# Side-chain changes in a minibinder against a Vibrio HEPN AbiU2-like protein

A phenylalanine on one of the target's helices was the landmark of this site, with both helices of the starting binder resting against it. The target was a HEPN AbiU2-like domain-containing protein from Vibrio, and the binder was a 90-residue minibinder. All structures and binding effects here were computed, not measured.

Target sequence: MEHSNEEIKGRLCLWYFAVEQCCKLLDLYAREPVVAPGSYNEGEIKLVRDSSIELAIIYFCQIVNNGNSDSECVASNSREFRQQYWRPWVNFAIDDSEVSYFDETVELIKRARDQMLGHADGRAFEVEHVGPMTVAKQYRQSWKDIDIEFWTNATKSLRSSFGDYVRTIS

Starting binder: MSRRDREIEEVANEQVRSAKRGARARQAQIDAELARELRRIEASGLSEEEKARLSEEVRLVAMDQKHNVIIAFSAVRDAIRAAAEELKRQ

Modelled complex:
Amino acid sequence: MEHSNEEIKGRLCLWYFAVEQCCKLLDLYAREPVVAPGSYNEGEIKLVRDSSIELAIIYFCQIVNNGNSDSECVASNSREFRQQYWRPWVNFAIDDSEVSYFDETVELIKRARDQMLGHADGRAFEVEHVGPMTVAKQYRQSWKDIDIEFWTNATKSLRSSFGDYVRTIS
Amino acid sequence: MSRRDREIEEVANEQVRSAKRGARARQAQIDAELARELRRIEASGLSEEEKARLSEEVRLVAMDQKHNVIIAFSAVRDAIRAAAEELKRQ
């Protein structure tokens, strides 16, 4: 697989952005909210938190799923490219005793992403009206098995290691 | 998992940790050399255009060197794990 240095740098920068966004969103999801009186009700706060984890899943899958690039300046996110550039960074950034569990976690994340997309077809979005909000029952099940604390810590390790590499070419 | 299997895994874990420490040390050396090269370029009498071109070149070399360190670590990790699995089968 031959790519120019510009194409490689472009994809690595997009991966770093995705990892950084995941870190922020996972922290937001984990945070206990401090609610100012009259600002947001409890249901609205829960919606923001649930949306944070959903968006984190979307960003993370921009790294681990196949993706073509429409830009000549950015390498396609192919399986082969990830094997050459992503897999070694995972092996380096994640404690070796946890690499298998990380890979299992990634598969759960990818499955959650797929279920979110299948919900867009209407089959798993059996909506339920709960107060002022509509809630997709099966939608919340899609990510309940993900070990969020582990995923958060792993993502922070990836951010640290990956950021150092990206800064070298900046 | 047997006591013998746990001991084999602990040795492998320490070998991987040691290899990772070595890889991190090598990356720090690459960073130090890059910093030195960038300072030399900035102190040169070259035009700003030439400085920018040379700076990008040395950054790309450092990137390739750091990538090779990570690849080498990953290969060593795989070899350590394969050896551990073979020992457990014996």

At the start, binder Lys20 and Arg24 (helix 1) and Ile70 and Phe73 (helix 2) surrounded that phenylalanine, Phe92. On one side, binder Arg77 and Arg81 formed salt bridges with target Asp96. On the other, binder Arg59, Met63 and Lys66 met the target's C-terminal stretch.

## L60F, D64N, I71L and F73H

With these four helix 2 changes, predicted affinity was neither gained nor lost. Binder Phe60 lay against target Asn5 and Lys9, Leu71 reached target Pro88, and His73 kept the contact with target Phe92, while Asn64 found no steady partner. The added contact brought no net benefit, so the starting design stayed.

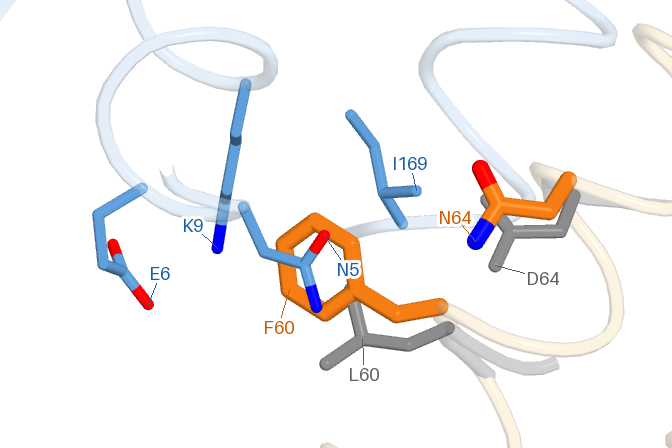
L60F and D64N near target Asn5 and Lys9, with old side chains in gray, new ones in orange and target residues in blue. These views use one predicted model apiece and draw its polar contacts as dashes; the discussion ignores those that don't recur across predictions.

## D64E

D64E left the modelled interaction undisturbed. Binder Asp64 had only grazed target Asn5. The longer glutamate hydrogen-bonded to it, but such a bond may do little more than replace one to water.

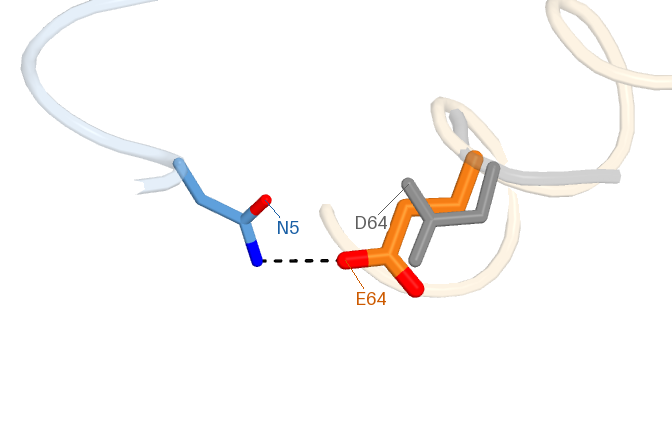
D64E beside target Asn5.

## D64T and R77Q

The mutant bearing D64T and R77Q was predicted to fall far below the best design so far. Binder Thr64 remained marginal, like the aspartate. Binder Arg77 had leaned on target Asn91 and paired with Asp96, whereas glutamine offered only a hydrogen bond to Asp96. The lost salt bridge was the likelier cause, though neither change was tested alone.

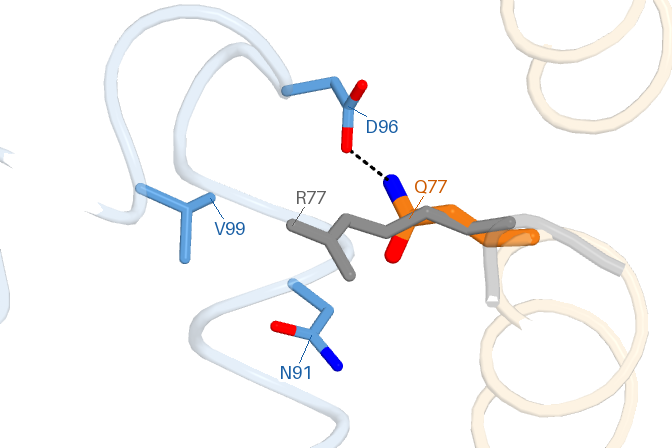
R77Q with target Asn91, Asp96 and Val99.

## F73M

F73M produced no real gain or loss of computed affinity. Methionine covered target Phe92 as the binder's phenylalanine had, suggesting that this contact did not require a second aromatic ring.

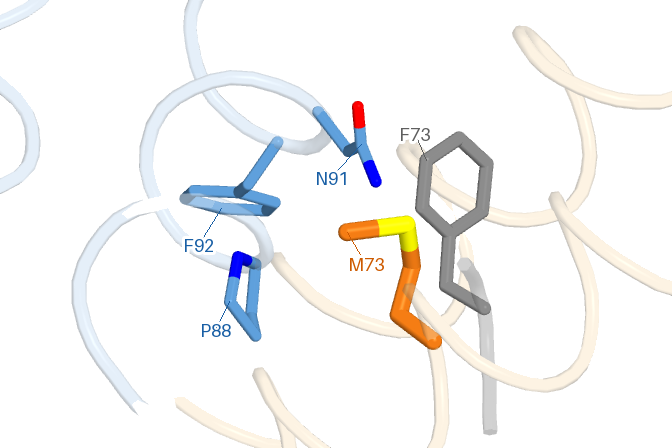
F73M with target Pro88, Asn91 and Phe92.

## I71L

The predicted interaction held steady after I71L. Binder Ile71 had skimmed target Gln84 and Pro88, and leucine sat more fully on the proline. The two similarly sized hydrophobes appeared interchangeable here.

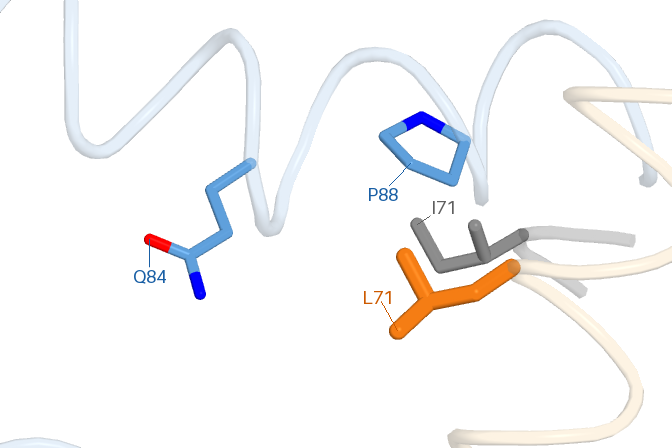
I71L with target Gln84 and Pro88.

## A23Y

The binder bearing A23Y performed like the best design so far in the predictions. Despite its bulk, this helix 1 tyrosine only brushed target Phe92, just as alanine had. A salt bridge appeared elsewhere, between binder Arg17 and target Asp95, without lifting the result.

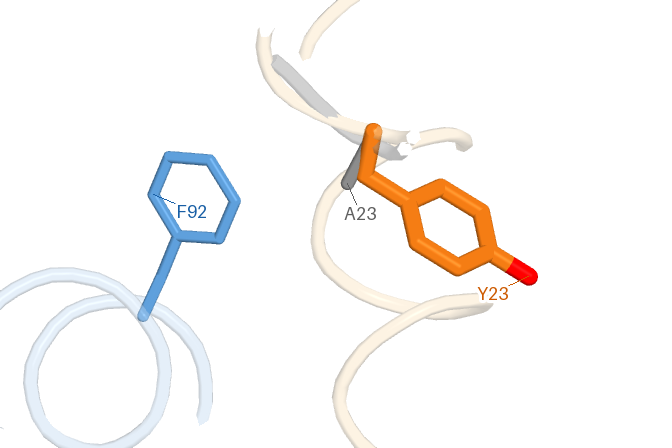
A23Y beside target Phe92.

## K20I

As a result of K20I, predicted affinity fell. Binder Lys20 had both rested on target Phe92 and hydrogen-bonded to the backbone of Phe92 and Ile94. Isoleucine preserved the packing, but its side chain cannot donate hydrogen bonds, which probably explained the loss.

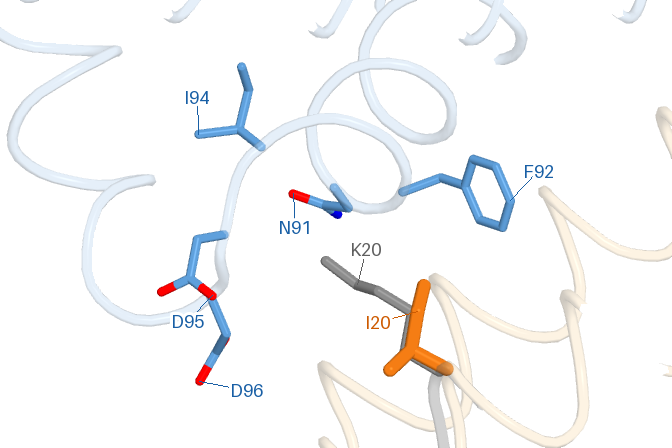
K20I with target Phe92, Ile94 and their neighbours.

## R59Y and K66R

Due to R59Y and K66R, the modelled interaction was reinforced, and both were carried forward. On helix 2, Arg59 had touched target Thr168 and Ser170. Tyrosine instead lay against target Asp164 and Arg167 and bonded to the Asp164 backbone. Binder Lys66 had engaged target Asp164 and Thr168, while arginine, with its several donors, bonded to the backbone of Ser160 and Ser161.

The whole binder shifted too, bringing its Gln27 to the backbone of target Ser161. The benefit may have come from this new seating, and neither change could be credited alone.

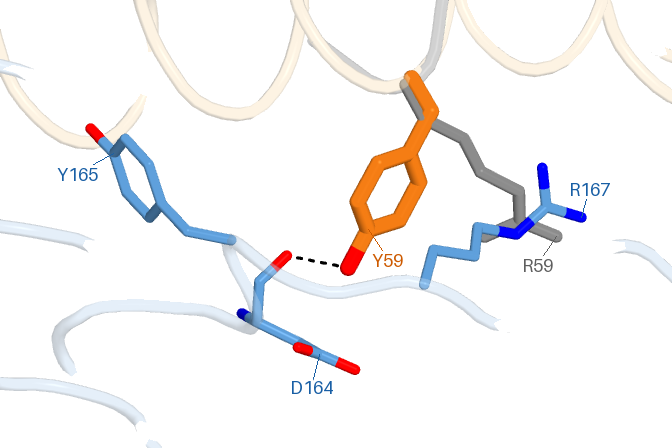
R59Y with target Asp164, Tyr165 and Arg167, the old binder superimposed on the new pose.

## M63H and R66Q

The mutant with M63H and R66Q trailed the best design so far by a wide predicted margin. Binder Met63 had spread across target Gly163, Asp164 and Tyr165, but histidine touched only Val166. Binder Gln66 met target Tyr165 without arginine's backbone bonds, and binder Tyr59 lost its backbone bond as well. Together, the changes seemed to loosen the hold on the target's C-terminal stretch.

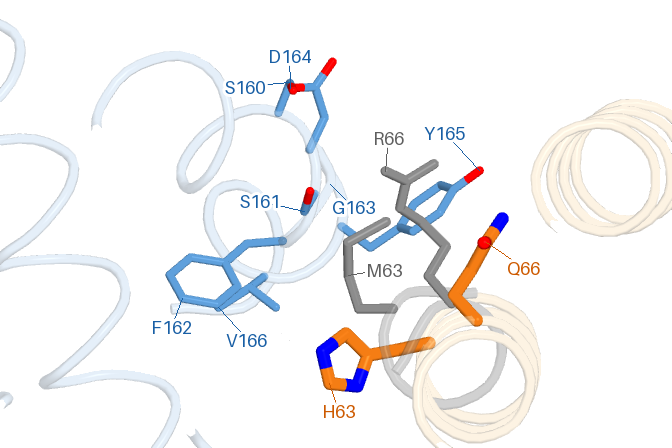
M63H and R66Q along target Ser160 through Val166.

## K20Y, A52V, E56I and F73W

These four changes cost a great deal of predicted affinity. The mutant could not be placed reliably, so its contacts were unknown. Binder Ala52 and Glu56 had made little or no contact, whereas Lys20 and Phe73 had both touched target Phe92. Two larger rings there might have caused crowding, on top of removing lysine's hydrogen bonds.

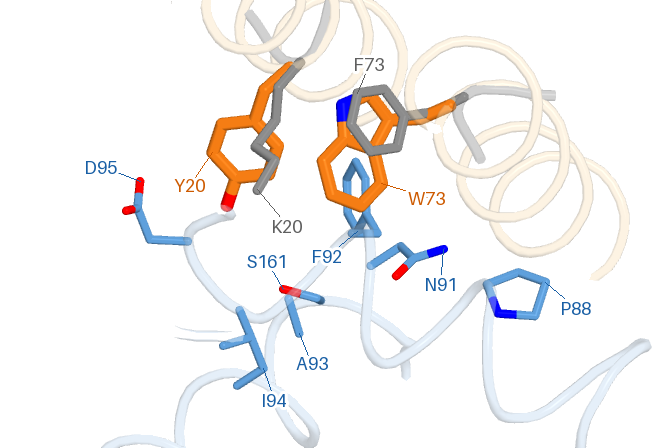
K20Y and F73W around target Asn91 and Phe92, with the mutant overlaid on the earlier pose.

## D64M

D64M strengthened the predicted interaction and was kept. In the shifted pose, binder Asp64 had formed a salt bridge with target Lys9. Methionine traded that for packing against target Ile8 and Lys9, and its flexible, nonpolar chain plausibly suited the isoleucine and the lysine's hydrocarbon stem.

Neighbouring contacts adjusted as well. Binder Met63 moved from target Tyr165 to Tyr16 and binder Arg66 engaged target Phe162, while binder Lys20 and Tyr59 each gave up a backbone bond.

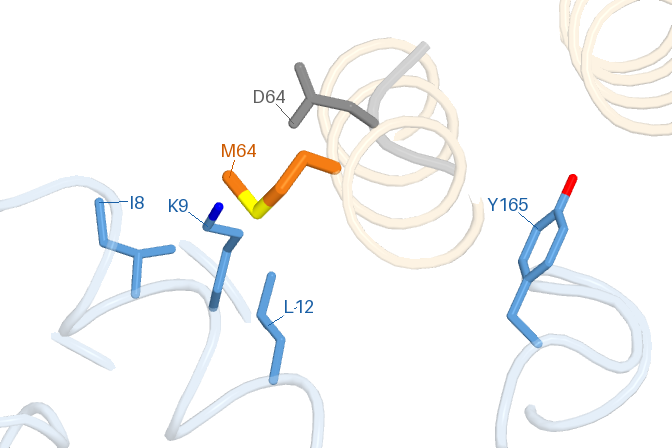
D64M with target Ile8, Lys9, Leu12 and Tyr165.

## M64T and S74N

The binder bearing M64T and S74N was computed to do far worse than the best design so far. Its short Thr64 lost touch with target Ile8 and Lys9, and nearby contacts with target Tyr16 fell away. Binder Asn74 kept serine's contacts with target Pro88 and Asn91 and added a backbone bond. That pointed toward the missing methionine, although a cost from asparagine could not be excluded.

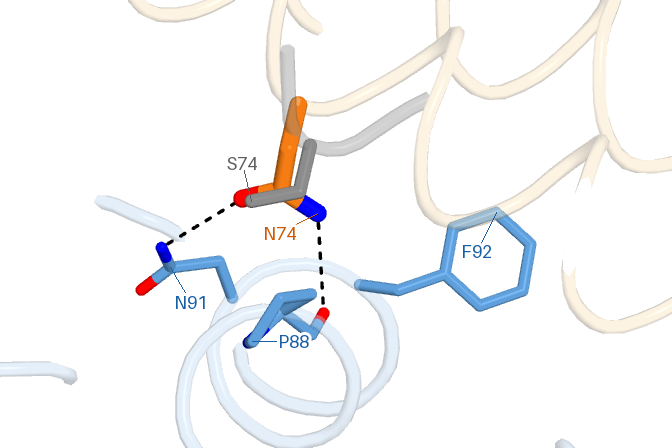
S74N with target Pro88, Asn91 and Phe92.

## A52I, Y59I, H67I and F73T

Predicted affinity dropped as a result of these helix 2 changes. Binder His67 had nestled among target Leu12, Tyr16 and Trp89, bonding to Tyr16 and the Tyr85 backbone. Isoleucine simply touched Leu12 and Tyr85. Binder Ile59 lost tyrosine's contacts with target Tyr165 and Arg167, Thr73 still met target Phe92, and position 52 stayed out of contact. No single cause could be separated out.

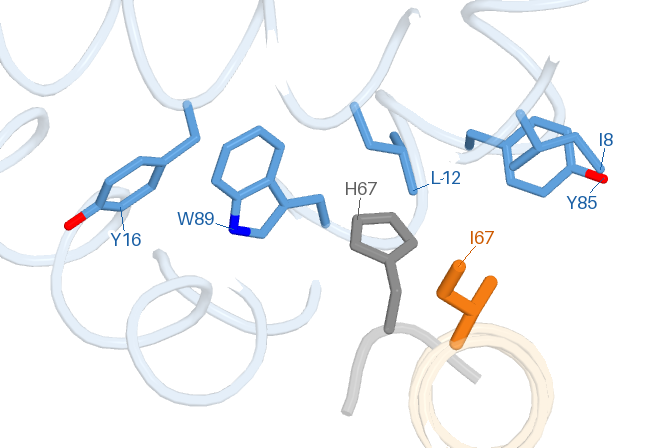
H67I with target Leu12, Tyr16, Tyr85 and Trp89.

## Q27N, M64G, H67V and I71V

This combination undermined the modelled interaction. Every side chain became smaller. Binder Asn27 no longer bonded to target Ser161, Gly64 had nothing to offer target Ile8 and Lys9, and Val67 and Val71 touched only target Tyr85 and Pro88, respectively. The pose also moved. Given the D64M result, removing methionine probably contributed.

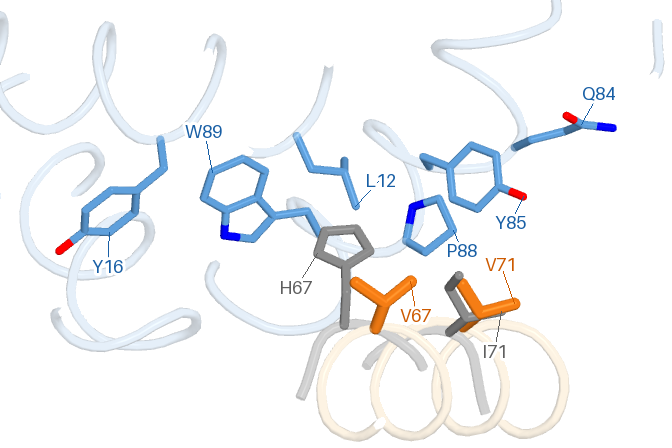
H67V and I71V with target Tyr16, Tyr85, Pro88 and Trp89.

## D78L

The D78L mutant greatly underperformed the best design so far in the predictions. Binder Asp78, on helix 2, had scarcely reached target Asn91, and leucine made no lasting contact, so the contacts did not explain the drop. The aspartate may have helped organize the binder's nearby arginines, but that was conjecture.

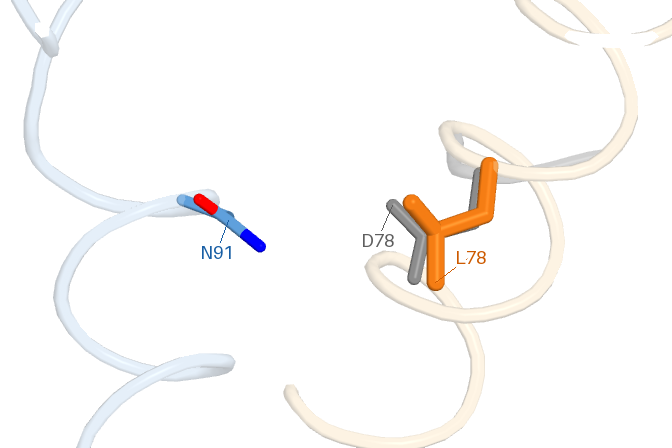
D78L near target Asn91.

## A62M and R77N

Much predicted affinity was lost with A62M and R77N, and no dependable pose emerged. Binder Ala62 had sat against target Tyr165, where methionine might not fit. Asparagine, short and neutral, could not reproduce the salt bridge from binder Arg77 to target Asp96. This echoed the R77Q mutant, again with a second change clouding the cause.

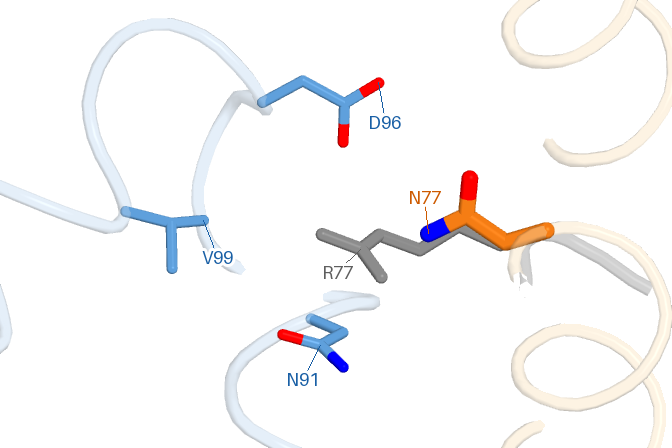
R77N with target Asn91, Asp96 and Val99.

## N13L, R24M, Y59R and H67V

Together these changes reinforced the predicted interaction, and all four were retained. On helix 1, Asn13 had lacked a partner, but leucine lay against target Asp96 and Ser97. Alongside it, binder Val16 met target Asp96 and binder Arg17 paired with target Asp95. Binder Met24 stayed on target Phe92, and the restored Arg59 on target Tyr165.

Binder Val67 gave up histidine's network and touched only target Tyr85. Because H67V had also appeared in a poorer mutant, its own effect remained uncertain. Better coverage of the target's acidic loop was a plausible source of the gain.

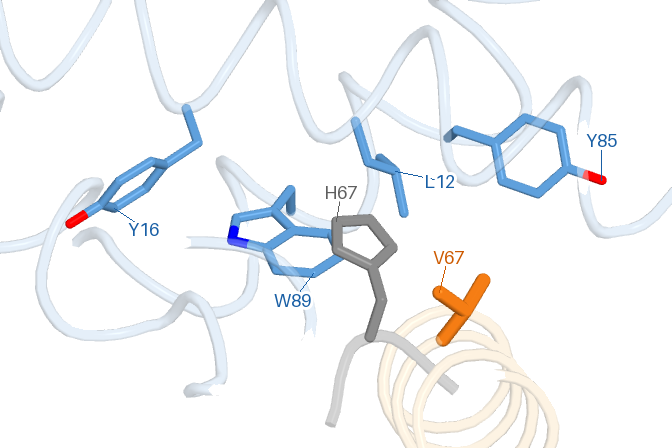
H67V with target Leu12, Tyr16, Tyr85 and Trp89.

## R17H and R81N

The binder bearing R17H and R81N was predicted to fare far worse than the best design so far. Its Arg17 and Arg81 had formed salt bridges with target Asp95 and Asp96, one from each helix. The mutant had no trustworthy pose, but shorter, largely uncharged side chains would presumably have forfeited both pairs.

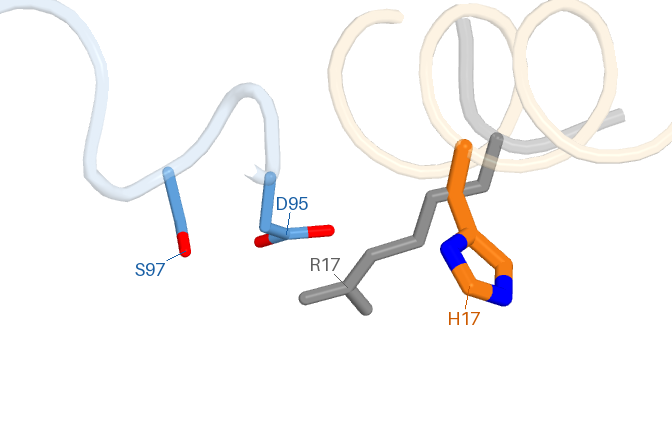
R17H near target Asp95 and Ser97, with the mutant overlaid on the earlier pose.

## The best design and what this target favored

The best design overall was the mutant that added N13L, R24M, Y59R and H67V, and its predicted binding ranked far above the start, with a confidently modelled interface. Since position 59 had returned to arginine, its net changes were N13L, R24M, D64M, K66R and H67V.

Final binder: MSRRDREIEEVALEQVRSAKRGAMARQAQIDAELARELRRIEASGLSEEEKARLSEEVRLVAMMQRVNVIIAFSAVRDAIRAAAEELKRQ

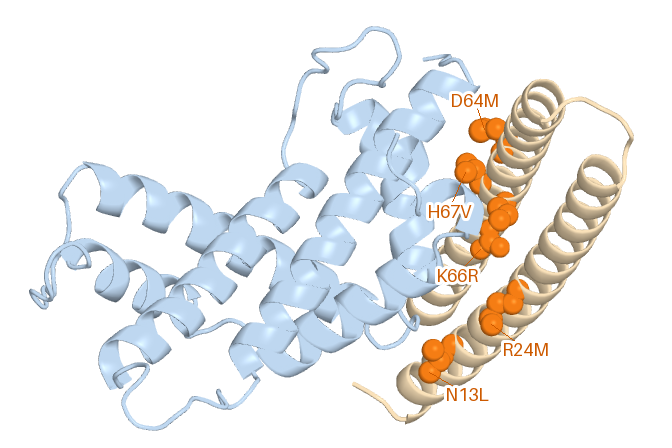
The whole final complex, with the target in pale blue, the binder in pale orange and side chains that differ from the start as orange spheres.

The predictions favored long, positive side chains facing target Asp95 and Asp96, supplied by binder Arg17, Arg77 and Arg81, with Leu13 and Val16 packing alongside. Around target Phe92, they favored a mostly nonpolar rim that included binder Met24, Ile70 and Phe73, plus Lys20 to bond to the target backbone. Binder positions 23, 71 and 73 tolerated the single changes tried.

At the target's N-terminal helix, the models preferred methionine to aspartate at binder position 64, next to Leu60 and Met63. Against the C-terminal stretch, the favored design used binder Met63 for packing and Arg66 for hydrogen bonds to target Ser161 and Tyr165.

The predictions argued against neutralizing the arginines at the acidic loop, making binder Lys20 hydrophobic, shortening Met64, or replacing Met63 and Arg66 together, though much of that evidence came from combined changes. They also favored keeping binder Asp78 over leucine, however little it touched the target.